# Shaping a nanobody against a LuxR-type domain

The target is an HTH luxR-type domain-containing protein from Spirosoma, possibly just one domain of it: MSKSYIRIVNQIMQYDLSKLSNRQKEILRLLAGDLSIDAISKRLSLTSRTISGHQQLIIKLLGLDNEAELIQLAKSVYL

The starting nanobody is: DVQLQASGGGSVQAGGSLRLSCVASQNLSIFVNLGWYRQVPGSQRERVALIVFGVLFYAGSVEGRFTISRDNAKNSIYLQMNNLKPEDSAVYYCRALSSNDYWGQGTQVTVSS

Here is the predicted structure of the unmutated complex.
Amino acid sequence: MSKSYIRIVNQIMQYDLSKLSNRQKEILRLLAGDLSIDAISKRLSLTSRTISGHQQLIIKLLGLDNEAELIQLAKSVYL
Amino acid sequence: DVQLQASGGGSVQAGGSLRLSCVASQNLSIFVNLGWYRQVPGSQRERVALIVFGVLFYAGSVEGRFTISRDNAKNSIYLQMNNLKPEDSAVYYCRALSSNDYWGQGTQVTVSS
């Protein structure tokens, strides 16, 4: 119940992603689609090292513990 | 500068409930991350519950029993703790993250058998 209520509230209130750059938002959206680092690298024409660096920076910026949580957040925001 | 004031701790028997409150001196919208952590003496502080962009995360040990929430009008976050167990005994700290990392002073929760 509480998880369902929170998802409904988040959709109505529109997520405020202003703390992320446009590139970081794009990476987050692609992570929500289960693209690997390698696939994101090809899609955005950036090195895998650069994509991994962005991923780790987003994890730190948002105070998350790991990549799984970042993907969970991305899916909640974009799907 | 941001100040966080935690309250609502106390002593309760196992199976009981408590509601923790944390009042921020600033509008909650400035924070990317709002959460509750707990610490038992001699151990590292562990994350209990978190709100990031309205998305909720819970430690596995408290999922289904604890609920984090926020009230923007009162600049407050809450932790509703139900079905408390002795292993939930700890000092509970609220946290608010922006470009800086802010912590409340803690409130003691003690759950007896």

The site is largely helical, with hydrophobic L17, L62, L64 and L73 near acidic D65 and E69. The nanobody's CDR2 covers the leucines with V52, F53, V55 and F57, while its framework R47 forms salt bridges to D65 and E69.

All structures and binding outcomes here come from computation, not measurement. Numbering is sequential along each chain, with no antibody scheme. Substitutions are always in the nanobody, and each mutant is compared with the parent, the best design so far.

## 1. F53S, G54N, L97F

Q: What happens with F53S and G54N in CDR2, plus L97F in CDR3?

A: The modelled interface deteriorates sharply, leaving no reliable pose. The parent's F53 lies against target D16, L17, L62 and L73. A small, polar serine probably cannot cover this greasy patch, though the other substitutions may share the blame.

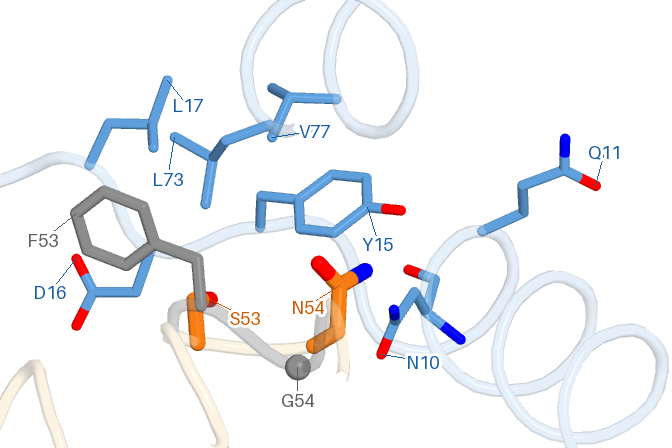
F53S and G54N laid onto the parent's pose near target D16, L17 and L73, with old side chains gray, new ones orange and target residues blue. Each close-up shows one of several predicted models, with close polar atoms joined by dashes; the text counts only contacts that most of the models share.

## 2. S29Y, V32I, N33S

Q: How does CDR1 respond to S29Y, V32I and N33S?

A: The mutant is expected to be a stronger binder, and its pose shifts. V32 only grazed the target, whereas the longer I32 packs against target Y15 and L62, plausibly burying more hydrophobic surface. S33 keeps N33's hydrogen bond to the L62 backbone but drops the one to G63, and Y29 brushes Q14 and Y15. This becomes the parent.

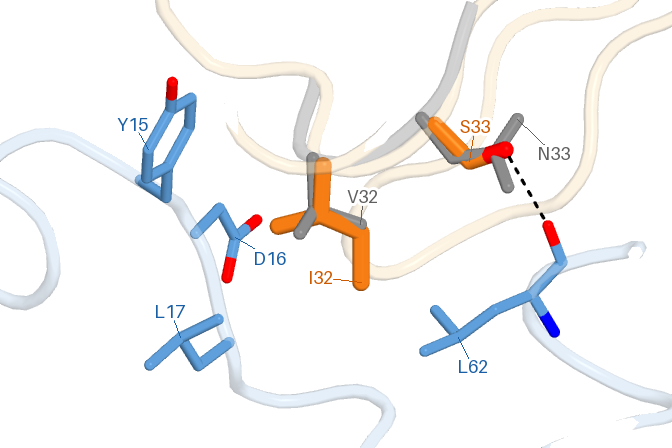
V32I and N33S near target Y15 and L62, with the old binder laid onto the new pose.

## 3. Y29F, F53Y, S99A

Q: What comes of moving hydroxyl groups around with Y29F, F53Y and S99A?

A: The result is a large predicted loss, with no dependable pose. F53 sits among target Y15, L17, L73 and V77, where a hydroxyl may be costly to bury. S99 bonds to target D16 through its backbone, which alanine could also do in principle.

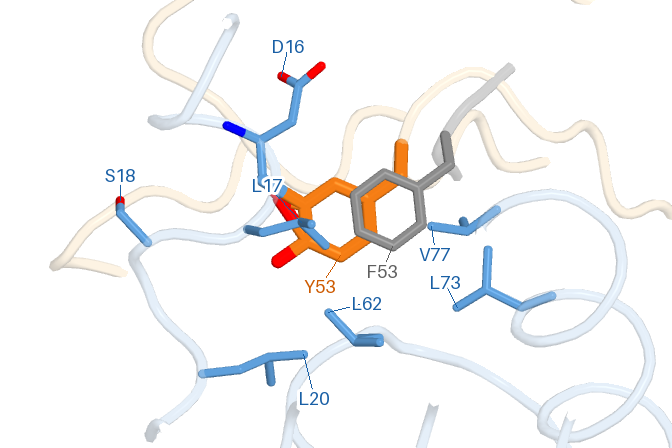
F53Y beside target L17, L62, L73 and V77.

## 4. L50F, V52L, S98R

Q: What do the larger side chains of L50F, V52L and S98R do?

A: They are computed to be highly unfavorable, and the binder finds no convincing placement. L50 already rests on target G63, V52 on L62 and L73, and S98 on D16, so crowding is a reasonable guess.

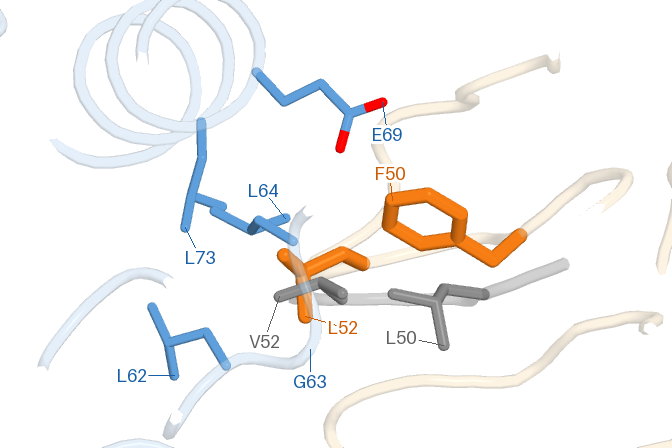
V52L and L50F near target L62, G63 and L73.

## 5. S33F, S98H

Q: How do rings fare in place of serines, with S33F and S98H?

A: The pair is predicted to diminish binding greatly, and the pose becomes uncertain. Phenylalanine lacks the hydroxyl that lets S33 bond to the target's L62 backbone. Histidine also adds bulk where S98 meets target D16.

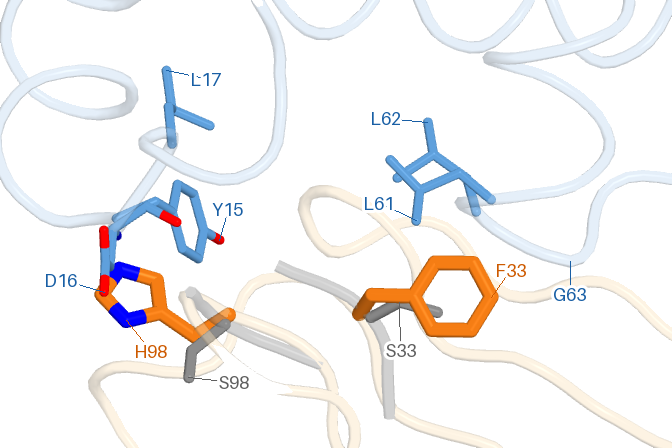
S98H and S33F laid onto the parent's pose near target D16 and L62.

## 6. F57G, R95N

Q: What follows from shortening side chains with F57G and R95N?

A: A much weaker binder is expected, with no trustworthy pose. Glycine removes the ring that spans target L64, E69, Q72 and L73. Asparagine may also be too short to reach the target's L61 backbone, as R95 in CDR3 does.

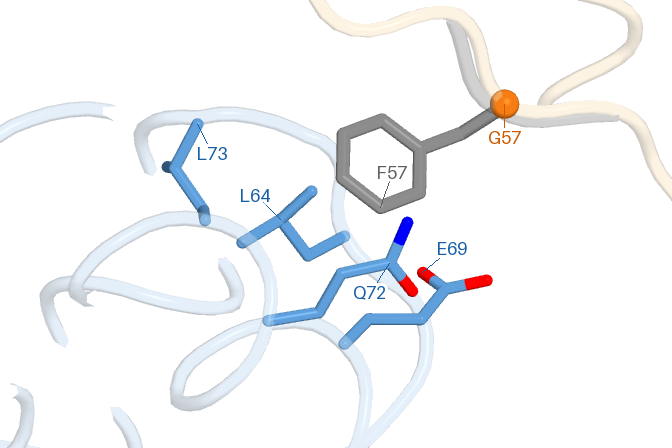
F57G laid onto the parent's pose beside target L64, E69, Q72 and L73.

## 7. F53L, S99T

Q: Do the conservative substitutions F53L and S99T make a difference?

A: Yes, the modelled interface deteriorates. L53 holds on to target Y15 and V77 but loses L17 and L73. T99 only skims D16 and K19, without S99's backbone hydrogen bond. Either change could be responsible.

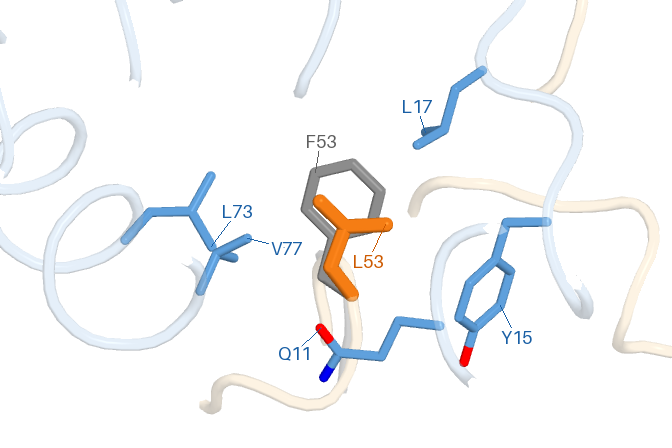
F53L near target Y15, L17, L73 and V77.

## 8. G54A, L97K

Q: What is the effect of G54A in CDR2 and L97K in CDR3?

A: Together they are predicted to boost binding. K97 keeps L97's packing on target L61 and adds G63, probably because lysine's long carbon chain can pack while its charge stays exposed. A54 lightly touches V9 and I12, where G54 grazed Y15.

Elsewhere, Y29 and F31 gain backbone hydrogen bonds to target K19 and S33 settles against L62, while F53 leaves Y15. The benefit may lie partly in this reseating of CDR1. Both substitutions are carried forward.

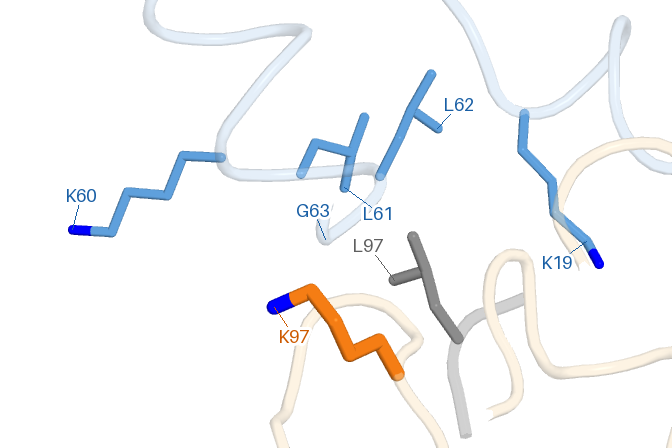
L97K beside target K60, L61 and G63.

## 9. Y29F, I30Y, F53W

Q: Where does the aromatic trio Y29F, I30Y and F53W lead?

A: It leads to a steep predicted loss. W53 keeps F53's partners and also reaches target M13 and L28, but CDR1 suffers. F29 retains I12 while losing Y15 and the bond to K19, and Y30 remains peripheral. F31's bond to K19 and S33's packing on L62 also go. Extra contact in one loop apparently does not make up for loosening another.

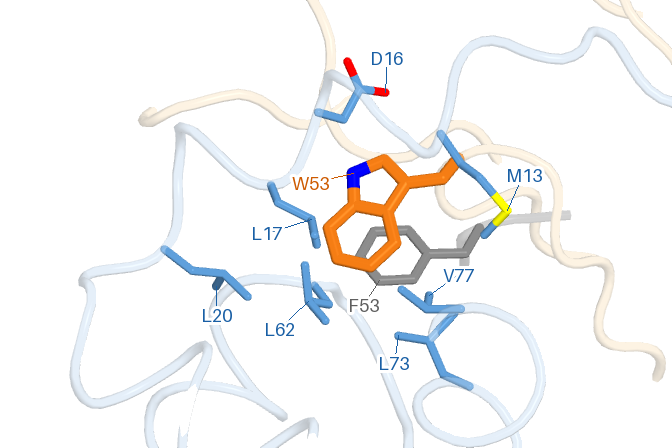
F53W among target M13, L17, L20, L62 and L73.

## 10. I30K, I32T, V52I

Q: How does the design take I30K, I32T and V52I?

A: The modelled interface deteriorates severely, and no pose is credible. Threonine puts a shorter, polar group where I32 packs on target K19, L61 and L62. I52 may crowd L62 and L73, and K30 could bring a like charge near K19.

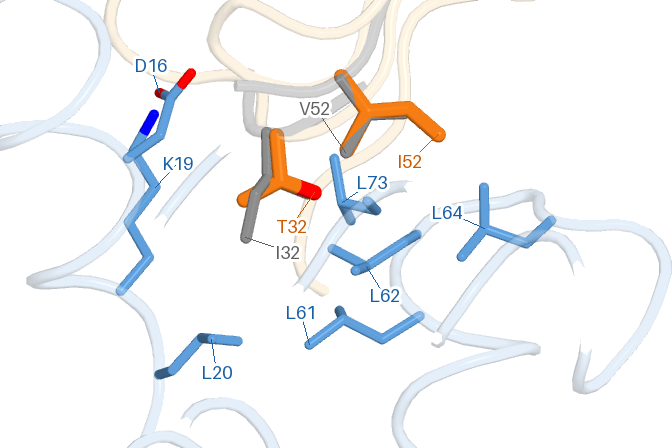
I32T and V52I laid onto the parent's pose near target K19, L62 and L73.

## 11. I32V, A54G, K97L

Q: What if I32V, A54G and K97L restore the starting residues?

A: The mutant is expected to be a far weaker binder. V32 meets target L17 instead of K19, L61 and L62, L97 loses G63, and G54 is back to grazing Y15. F31's bond to K19 and S33's packing on L62 disappear, suggesting that these positions help seat CDR1.

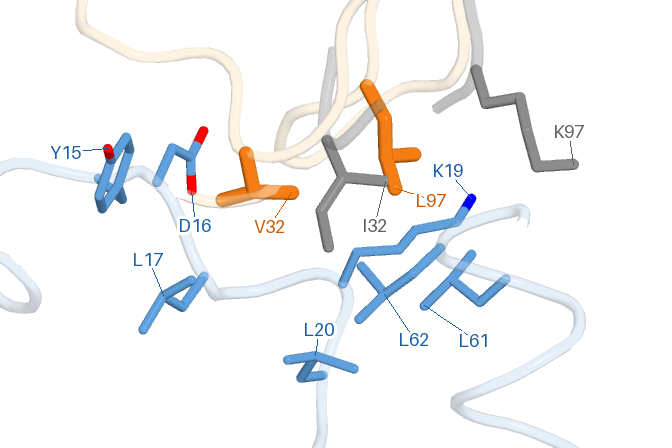
I32V and K97L near target L17, K19, L61 and L62.

## 12. F31E, S98D

Q: What does negative charge from F31E and S98D bring?

A: It is computed to be strongly unfavorable. D98 forms a salt bridge with target K19, but the pose shifts and E31 makes no lasting contact. K19's bonds to the backbone at positions 29 and 31 vanish, as does the packing of S33 on L62 and K97 on G63. The salt bridge seems a poor trade.

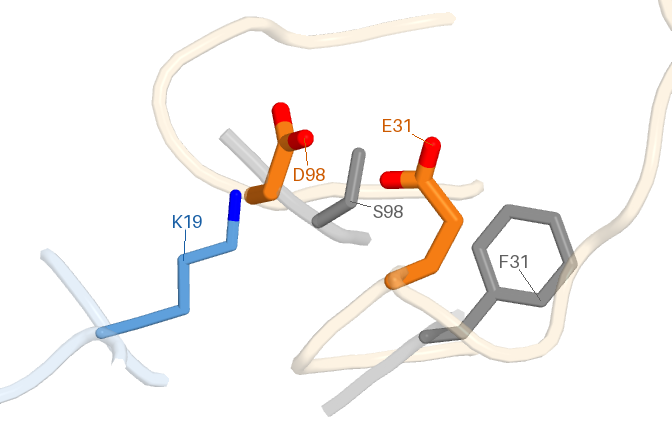
S98D and F31E near target K19.

## 13. I30R, I32T

Q: How do I30R and I32T play out in CDR1?

A: They give a predicted loss. T32 still touches target K19 but gives up L61 and L62, as one might expect of a smaller, more polar residue. R30 stays on the fringe, and S33 and K97 lose their packing on L62 and G63, respectively.

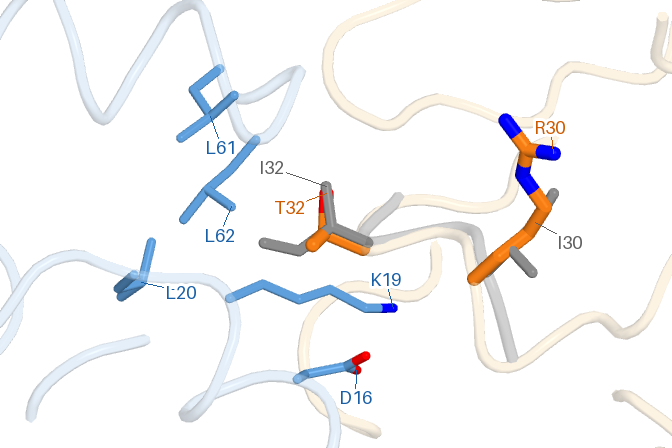
I32T and I30R near target K19, L61 and L62.

## 14. I32D, A54S

Q: What about the polar pair I32D and A54S?

A: It is predicted to diminish binding drastically, leaving the pose unresolved. Aspartate might pair with target K19, but it would also place a charge against L61 and L62. A54's contacts are too light to say much about serine.

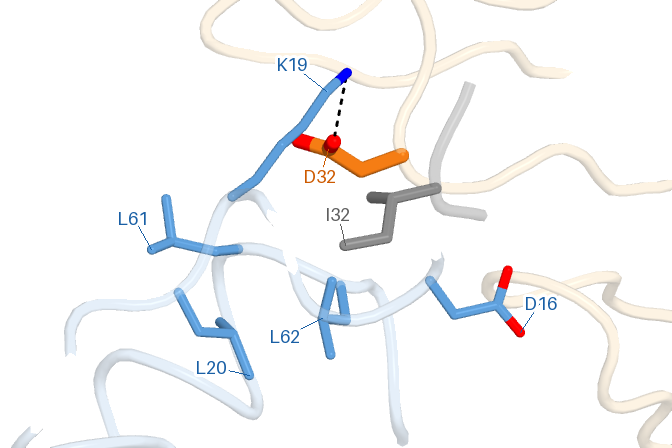
I32D beside target K19, L61 and L62.

## 15. Y29D, I30R, F53L

Q: What results from combining Y29D, I30R and F53L?

A: A weaker binder is expected. D29 preserves the backbone bond to target K19 but loses the ring's packing on I12 and Y15, while R30 hardly engages. L53 keeps D16 and L17 but lets go of L20, L62, L73 and V77. F31's bond and S33's packing are lost too.

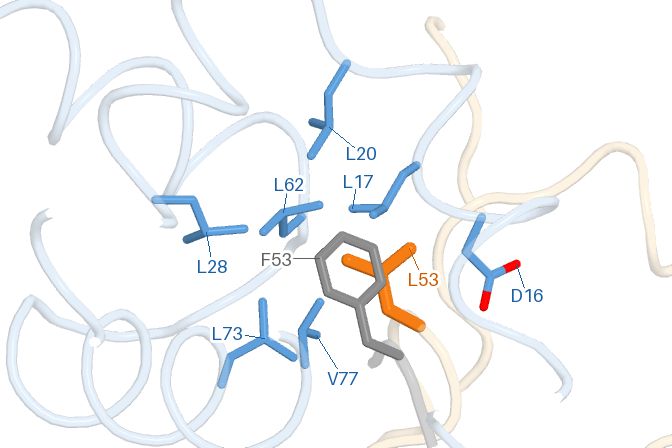
F53L near target D16, L17, L62 and L73.

## 16. V52A, F53L, L56I

Q: How does CDR2 fare with V52A, F53L and L56I?

A: The modelled interface improves. A52 eases away from target L62 and L73, while L53 packs on both, along with D16, L17 and V77, and gains a backbone hydrogen bond to D16. Position 56 stays off the target. The binder's I32 also reaches L20, A54 reaches M13 and framework R70 reaches I12.

F53L appeared in two predicted losses, so context seems to matter. The smaller A52 may let leucine settle deeper, though no mutant isolates this. All three substitutions are kept.

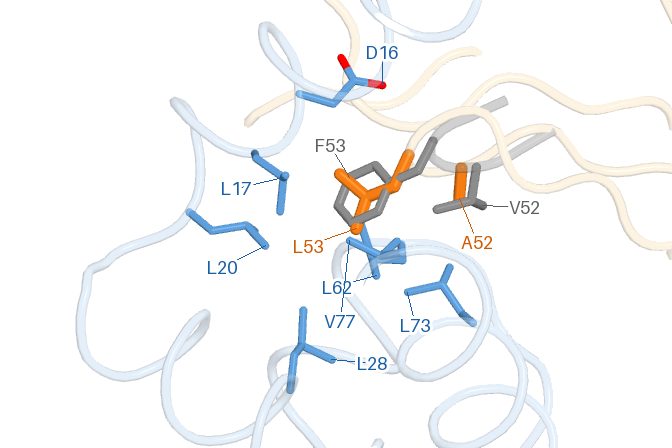
F53L and V52A among target D16, L17, L62, L73 and V77.

## What this target wants

Mutant 16 is the best design overall, with a confidently modelled interface and a large predicted gain over the start. It carries S29Y, V32I, N33S, V52A, F53L, G54A, L56I and L97K.

Its sequence is: DVQLQASGGGSVQAGGSLRLSCVASQNLYIFISLGWYRQVPGSQRERVALIALAVIFYAGSVEGRFTISRDNAKNSIYLQMNNLKPEDSAVYYCRAKSSNDYWGQGTQVTVSS

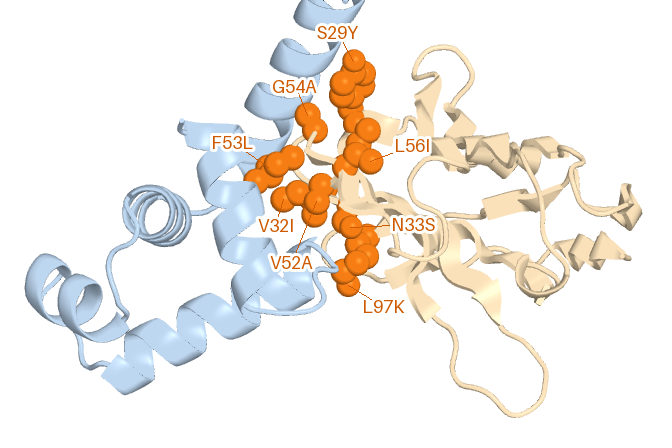
The final complex, with the target pale blue, the binder pale orange and side chains that differ from the start as orange spheres.

The predictions favor hydrophobic cover for the target's leucines: isoleucine at binder position 32 against L20, L61 and L62, leucine at 53 beside a small residue at 52, and V55 and F57 over L73. At the rim, they favor Y29 on target I12 and Y15, and A54 on M13.

Polar anchors surround this core. The binder's backbone at 29 and 31 bonds to target K19, S33 bonds to the L62 backbone, K97 bonds to the K60 backbone, and R47 pairs with D65 and E69.

Substitutions were always tested in groups, so single-position lessons are inferences. Still, the predictions argue against polar residues at 32 and 53, extra bulk at 33, 52 and 53, stripping the ring from 57, and any new contact that costs CDR1 its hold on K19 and L62.